The chemical problem at this site is to cover greasy helical surface while accommodating the charged and polar groups around it. The target is a polymerase beta nucleotidyltransferase domain-containing protein from the Parcubacteria group, and the binder is an 83-residue minibinder.

Target sequence: MNPCELVDFIFREYNKGISRSRGYIKYMTHPFIISPDQQAALERLEVEALILFGSYAQGIAGPMSDVDVGILLSNPHVLNDHTQKHQLYDALYDILSPVAGNAIKRLCDIDIVFLQDQSVNLQLKYHVAKYGVTLYEKDIRSLANFREYVMERYADFAPLRRAFTHAILARI

Starting binder: MSKFKFPPDFSPFEVYQELENILDEILERKGIKPGSVSEEDKQKILSIMMEMVNKIAENGELSDEDFDKYVERLEKLIKEISQ

Modelled complex:
């Protein structure tokens, strides 16, 4: 099976849950199930939202793809303390590793991204906002607000990005 | 030159991050792997790009003359890197 056929196969298997319900797609269903105990643990860690992004969210994951998960925190100031951030990362990894293992049925790595961390640039936030699939949210307004804010900022910067890219490439 | 509208509420750090992404795109389109460029050379180029953005932020525009001067500096550095 070539890579294009594999991606198409994975995408079809991923979407079968949706099509079984009514013969039409009304809601996107994903195999990444967060149990009530796991939801309680996320709430205790003050997680505002948990968003699947990257190749699994877009239905183009290959055999070597990592599971990319974005985190929004109710109190992102913890990210300024390296020790607290590391402890939070480890706690989240322990919660999410079984979720990915159950969904993928093979050994896979999880890449956890704190979306409010200073190292996360606007283009990555845009990707999460545009292609992300909600796995958990405490308050639907918070994720909706994040998406709206990111889309607006991305649009605000786009003319400058185009001007630099086009003008410099035409010259050089 | 009023073609640029500087986006409000971007911190200097956020602008710098976006300029890094722009530089990586420019290098890739010129056939230069961004990872092959030294941090020193990358910082020189980004410093010029950030100077351009600061001029736009301060004055609301960048004159054609200033733009050409900045691009000439960028062209020189990028050609030196591509050797």
């Amino acid at each position: 099976m070539n890579p294009c056929e594999l991606v198409d196969f994975i995408f079809r298997e991923y979407n079968k849950g949706i099509s079984r319900s009514r013969g039409y797609i009304k809601y996107m269903t994903h195999p990444f199930i967060i149990s009530p105990d796991q939801q309680a643990a996320l709430e205790r860690l003050e997680v505002e939202a948990l968003i699947l992004f990257g190749s699994y969210a877009q239905g183009i994951a290959g055999p070597m793809s990592d599971v990319d998960v974005g985190i929004l925190l109710s109190n992102p100031h913890v990210l300024n303390d390296h020790t607290q951030k590391h402890q939070l990362y480890d706690a989240l990894y322990d919660i999410l590793s079984p979720v990915a293992g159950n969904a993928i049925k093979r050994l896979c790595d999880i890449d956890i991204v704190f979306l409010q961390d200073q190292s996360v640039n606007l283009q990555l936030k845009y990707h999460v906002a545009k292609y992300g699939v909600t796995l958990y949210e405490k308050d639907i307004r918070s994720l909706a607000n994040f998406r709206e804010y990111v889309m607006e900022r991305y649009a605000d910067f786009a003319p400058l990005r185009r001007a630099f890219t086009h003008a410099i490439l035409a010259r050089i | 030159m009023s073609k640029f509208k500087f986006p409000p509420d971007f911190s200097p750090f956020e602008v710098y991050q976006e300029l890094e992404n722009i530089l990586d795109e420019i290098l890739e389109r010129k056939g230069i792997k961004p990872g092959s460029v030294s941090e020193e050379d990358k910082q020189k180029i980004l410093s010029i790009m950030m100077e351009m953005v600061n001029k736009i932020a301060e004055n609301g525009e960048l004159s054609d003359e200033d733009f050409d001067k900045y691009v000439e500096r960028l062209e020189k550095l990028i050609k030196e890197i591509s050797q």

The site mixes hydrophobic F157, L160, F164 and I168 with basic R153, R161 and R171. Residues numbered above 100 belong to the target, and the rest to the binder unless stated otherwise. Each round mutates the parent, meaning the best design so far. All structures and binding effects are computed estimates that await experimental confirmation.

## Round 1: Positions 25, 30 and 52

Problem: True or false: E to Q at position 25, K to S at position 30 and M to F at position 52 together improve predicted binding.

Solution: False, the variant is expected to underperform. In the parent, E25 grazes T165, K30 lies against L169 and I172 and hydrogen-bonds to the I172 backbone, and M52 touches F164. Serine may be too short to replace lysine, but the variant has no reliable pose and the cause is unresolved.

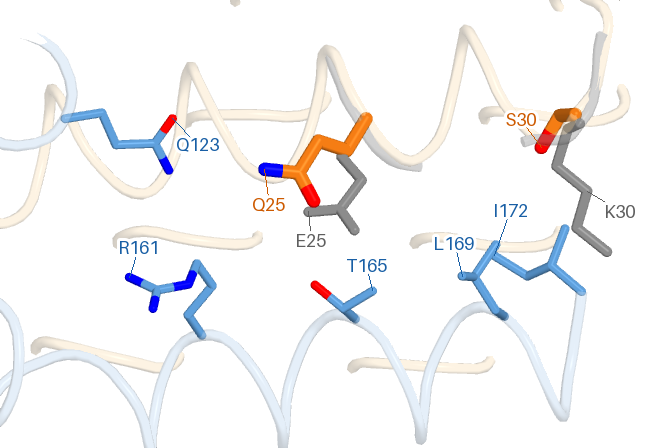
K30S and E25Q overlaid on the parent's pose near T165, L169 and I172, with old side chains gray, new ones orange and target residues blue. In every panel, a dashed line is a polar contact in that particular model; the description keeps to bonds found in a majority of the models.

## Round 2: Positions 10, 18 and 49

Problem: What is the predicted effect of F to E at position 10, E to L at position 18 and M to L at position 49?

Solution: Decline, and a large one. The parent's loop residue F10 rests against L122, R153 and F157, E18 hydrogen-bonds to the L122 backbone, and M49 touches F164. No dependable pose emerges. Putting charge on a greasy patch while removing a polar contact could be doubly costly.

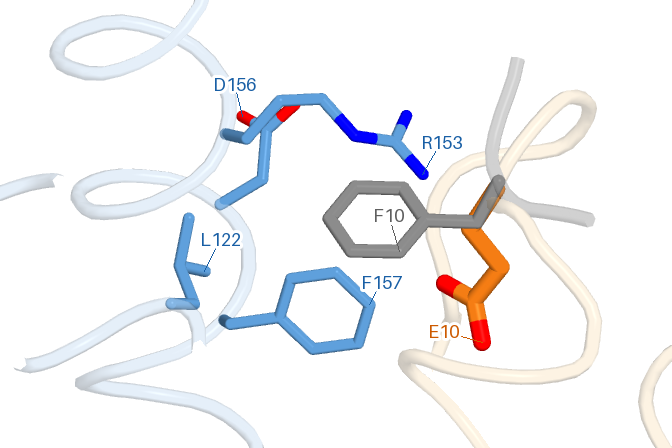
F10E beside L122, R153 and F157.

## Round 3: Positions 4, 10 and 26

Problem: F to Y at position 4, F to L at position 10 and I to M at position 26: good idea or bad?

Solution: Bad idea; predicted binding drops sharply. F4 normally covers L160 and A163, while I26 meets I168 and L169. The variant's placement is uncertain. Leucine keeps position 10 hydrophobic, so the ring's shape may matter, though either companion mutation could be responsible.

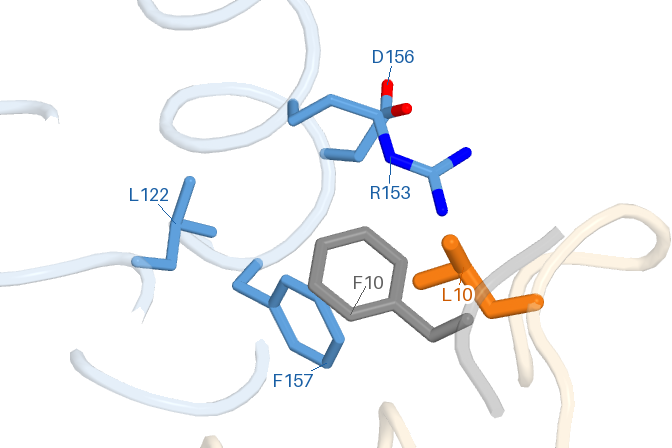
F10L beside L122, R153 and F157.

## Round 4: Positions 10, 18 and 68

Problem: Do F to G at position 10, E to Q at position 18 and D to K at position 68 weaken predicted binding?

Solution: Yes, greatly, and no trustworthy pose remains. Glycine removes the ring, glutamine neutralizes position 18, and lysine replaces the acid that pairs with R171 in the third helix. Any of these could hurt.

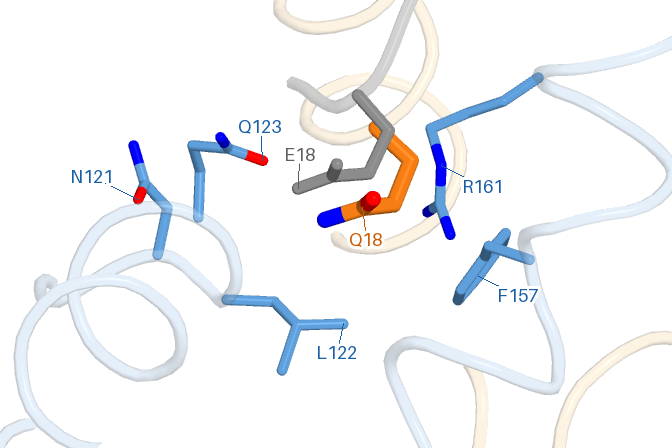
E18Q near L122, Q123 and R161.

## Round 5: Positions 21 and 30

Problem: Which way do N to S at position 21 and K to Y at position 30 shift predicted affinity?

Solution: Upward. Position 21, in the first helix, trades contact with Q123 for a hydrogen bond to R161. Y30 gives up lysine's backbone hydrogen bond but spreads across I168, L169 and I172, an aliphatic patch that plausibly suits a ring. Elsewhere, V15 gains contact with F157. The mutations share the credit, and both enter the new parent.

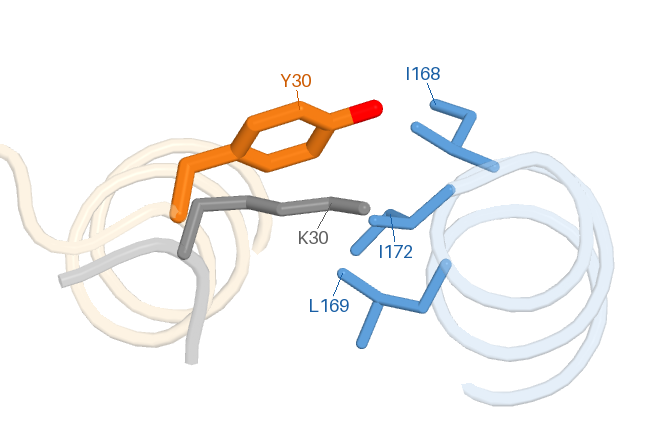
K30Y beside I168, L169 and I172.

## Round 6: Position 18

Problem: True or false: E to L at position 18 would outperform the parent.

Solution: False, it is predicted to bind far worse. In this parent, E18 touches F157, hydrogen-bonds to Q123 and forms a salt bridge with R161. Leucine can make neither polar interaction, which probably explains why this single mutation leaves no convincing pose.

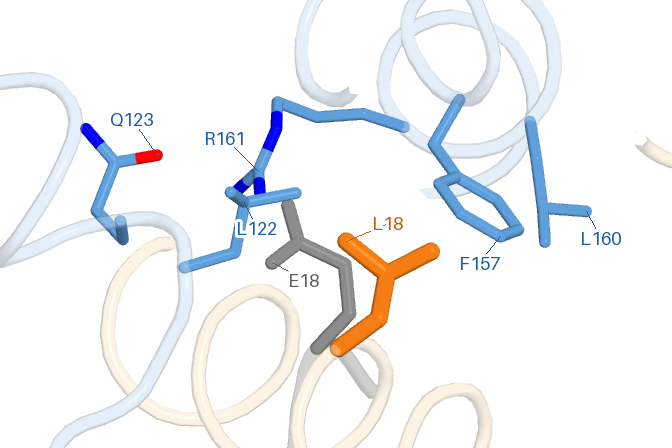
E18L among Q123, F157 and R161.

## Round 7: Position 75

Problem: What is the predicted effect of E to K at position 75?

Solution: None; the two roughly tie. E75, in the third helix, lies against R171, whereas K75 touches I168 and hydrogen-bonds to the A170 backbone. Exchanging contacts may offset the charge reversal. The parent keeps E75.

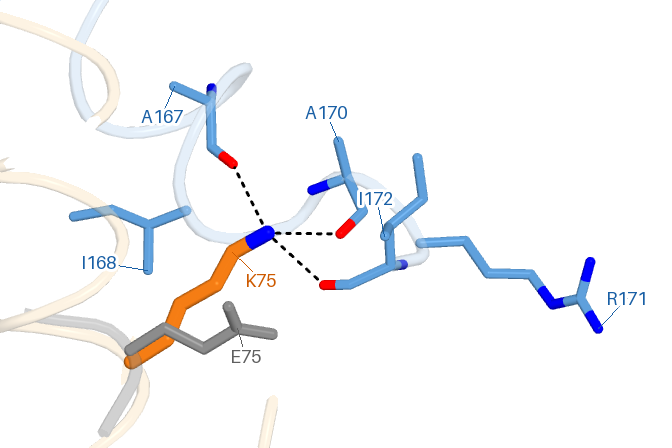
E75K near I168, A170 and R171.

## Round 8: Position 19

Problem: L to W at position 19: good idea or bad?

Solution: Good idea; predicted affinity rises. L19 already touches L160 and F164. Tryptophan keeps both, reaches F157 and hydrogen-bonds to the L160 backbone. Its broad ring and NH donor seem well matched to this surface. W19 joins the parent.

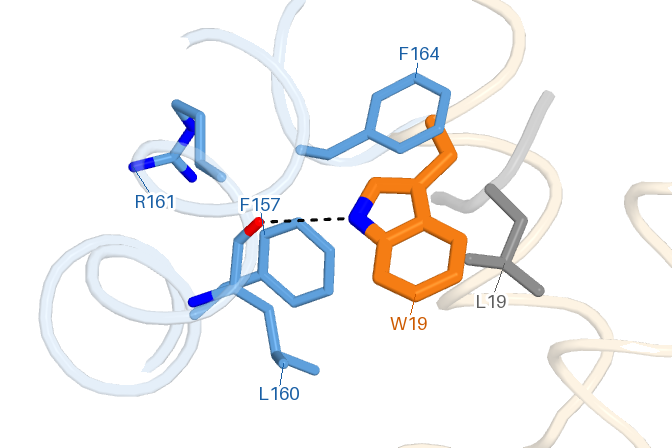
L19W beside F157, L160 and F164.

## Round 9: Positions 4, 19 and 22

Problem: Do F to M at position 4, W to L at position 19 and I to D at position 22 weaken predicted binding?

Solution: No, they strengthen it. M4 covers L160 and A163 as phenylalanine does. L19 retains F157 and F164 but loses L160. D22 gives up isoleucine's contacts with F164 and T165 and forms a salt bridge with R161, while L23 and M49 now reach F164. The new charge pair may outweigh the loss of tryptophan, though no mutation is isolated. All three carry forward.

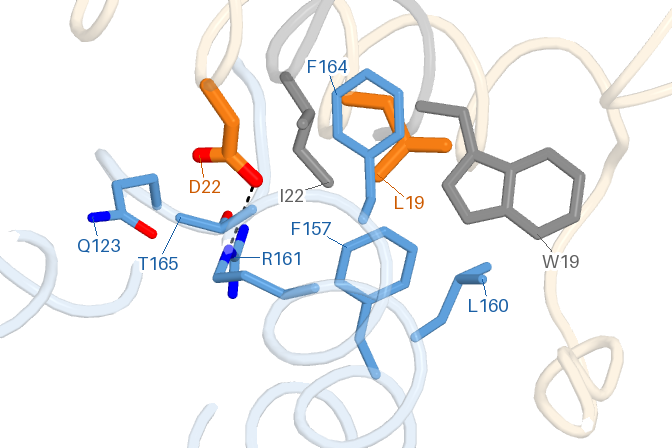
I22D and W19L near F157, R161 and F164.

## Round 10: Position 22

Problem: Which way does D to Q at position 22 shift predicted affinity?

Solution: Steeply downward, with no credible pose. Glutamine is longer and neutral, so it cannot preserve the salt bridge to R161. Earlier parents manage with isoleucine here, which suggests that glutamine replaces neither its hydrophobic packing nor aspartate's charge.

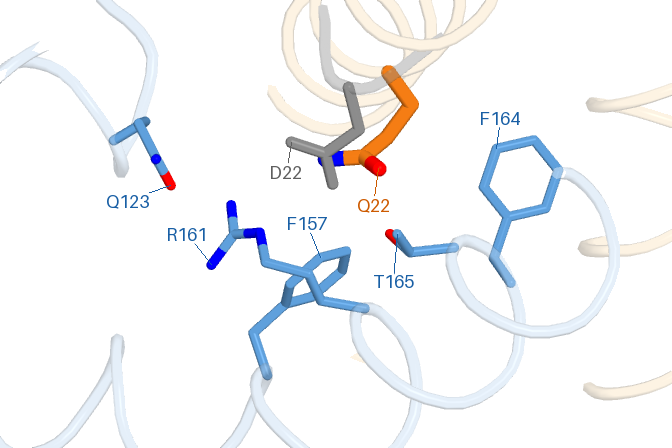
D22Q overlaid on the parent's pose near R161 and F164.

## Round 11: Positions 4 and 7

Problem: True or false: M to Y at position 4 with P to A at position 7 would outperform the parent.

Solution: False, it is expected to fall far short. M4 touches L160 and A163, and P7 touches F157, but neither replacement holds a stable contact. P8 also leaves D156. Losing proline's rigidity or adding tyrosine's hydroxyl may unsettle the loop.

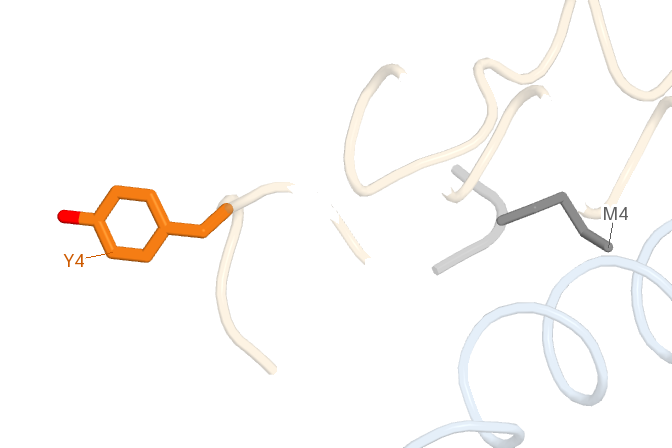
M4Y with the old binder overlaid on the new pose, and no target residue close enough to draw.

## Round 12: Positions 7 and 15

Problem: What is the predicted effect of P to S at position 7 and V to Q at position 15?

Solution: Decline, by a wide margin. Both original residues lean on F157, and the variant cannot be placed with confidence. Polar replacements probably make poor neighbors for that ring.

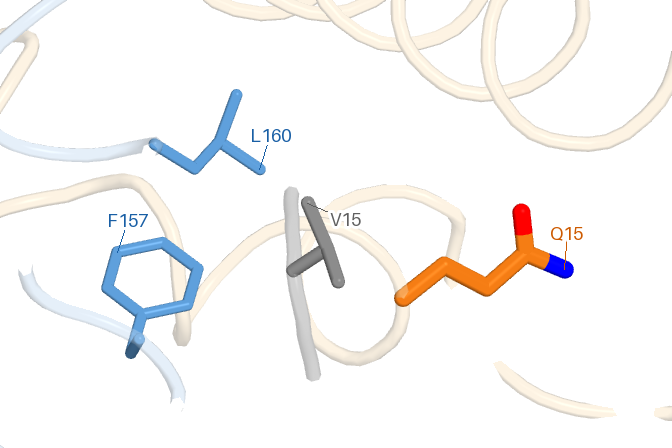
V15Q overlaid on the parent's pose beside F157 and L160.

## Round 13: Positions 13 and 18

Problem: F to E at position 13 with E to Q at position 18: good idea or bad?

Solution: Bad idea; predicted binding plunges and the pose becomes uncertain. F13 only brushes Q118, whereas E18 hydrogen-bonds to the backbones of L122 and Q123 and pairs with R161. Losing that carboxylate is the likelier cause, consistent with round 6, but position 13 may contribute.

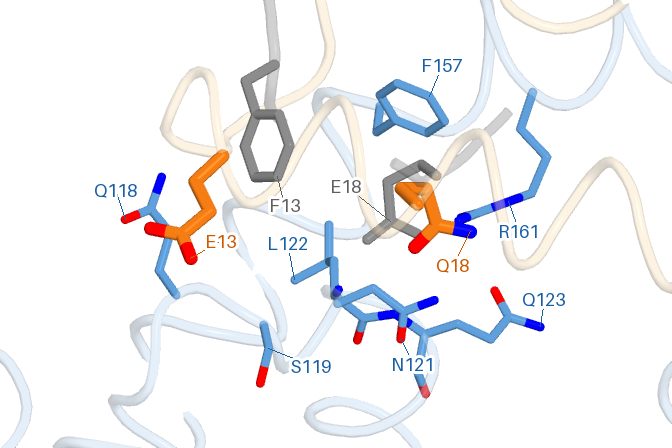
E18Q and F13E overlaid on the parent's pose near Q118, L122, Q123 and R161.

## Round 14: Positions 4, 13 and 29

Problem: Do M to L at position 4, F to I at position 13 and R to E at position 29 weaken predicted binding?

Solution: Yes, substantially. L4 keeps L160 and A163, and I13 loses only a glancing contact. R29 has no lasting partner, while E29 skims the target's I10 and E13. Elsewhere, Q17 leaves N121 and Y30 leaves I172. These modest shifts do not clearly explain so large a drop.

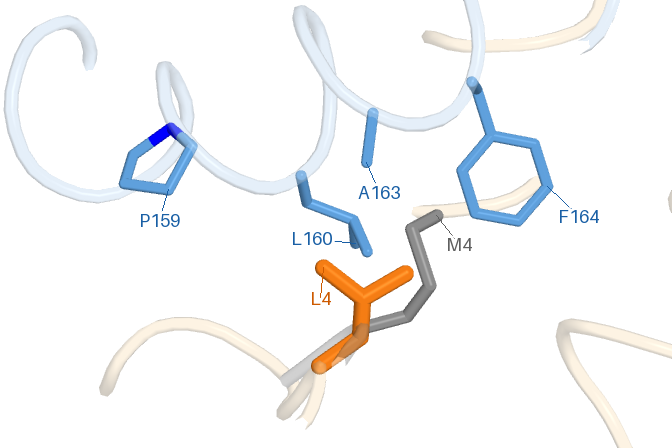
M4L beside L160 and A163.

## Round 15: Positions 71 and 72

Problem: Which way do V to G at position 71 and E to Q at position 72 shift predicted affinity?

Solution: Far downward. V71 nestles against A167, I168 and R171, while glycine offers only a backbone hydrogen bond to R171. Position 72 grazes R171 either way. F67 and L74 also lose F164, suggesting that glycine loosens the third helix's packing, although the mutations are not tested separately.

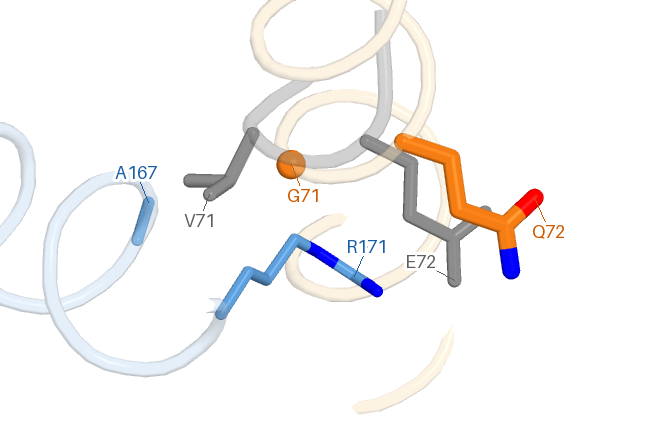
V71G and E72Q near A167 and R171, with the old binder overlaid on the new pose.

## What this target wants

The best design comes from round 9. It has a confidently modelled interface and is predicted to bind far better than the start. Its net mutations are F to M at position 4, N to S at position 21, I to D at position 22 and K to Y at position 30.

Final binder: MSKMKFPPDFSPFEVYQELESDLDEILERYGIKPGSVSEEDKQKILSIMMEMVNKIAENGELSDEDFDKYVERLEKLIKEISQ

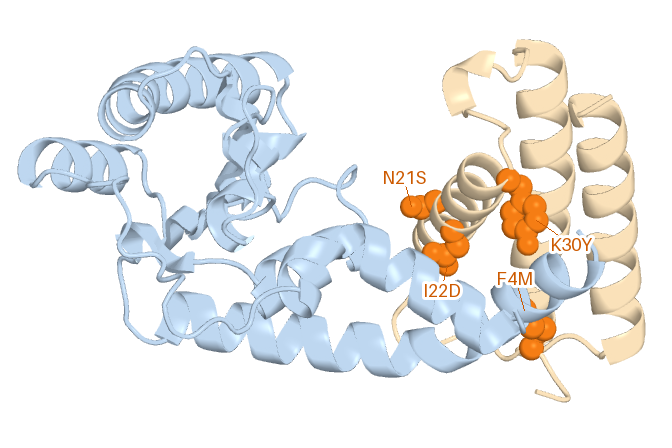
The final complex, with the target pale blue, the binder pale orange and changed side chains as orange spheres.

The predictions favor acids at positions 18 and 22, facing R161, with the clearest evidence coming from single mutations at each. E14 supplies another salt bridge, to R153, but is never varied.

They also favor hydrophobic cover around these charges: P7, F10 and V15 on F157, M4 on L160, and L19, L23, M49, M52, F67 and L74 on F164. Tryptophan also suits position 19 in an earlier parent. Farther along, I26 and V71 cover I168, Y30 meets I172, and position 75 accepts either glutamate or lysine.

Avoid neutralizing E18 or D22. On the less direct evidence of combined mutations, also avoid replacing F10 or P7, making position 15 polar, or putting glycine at position 71.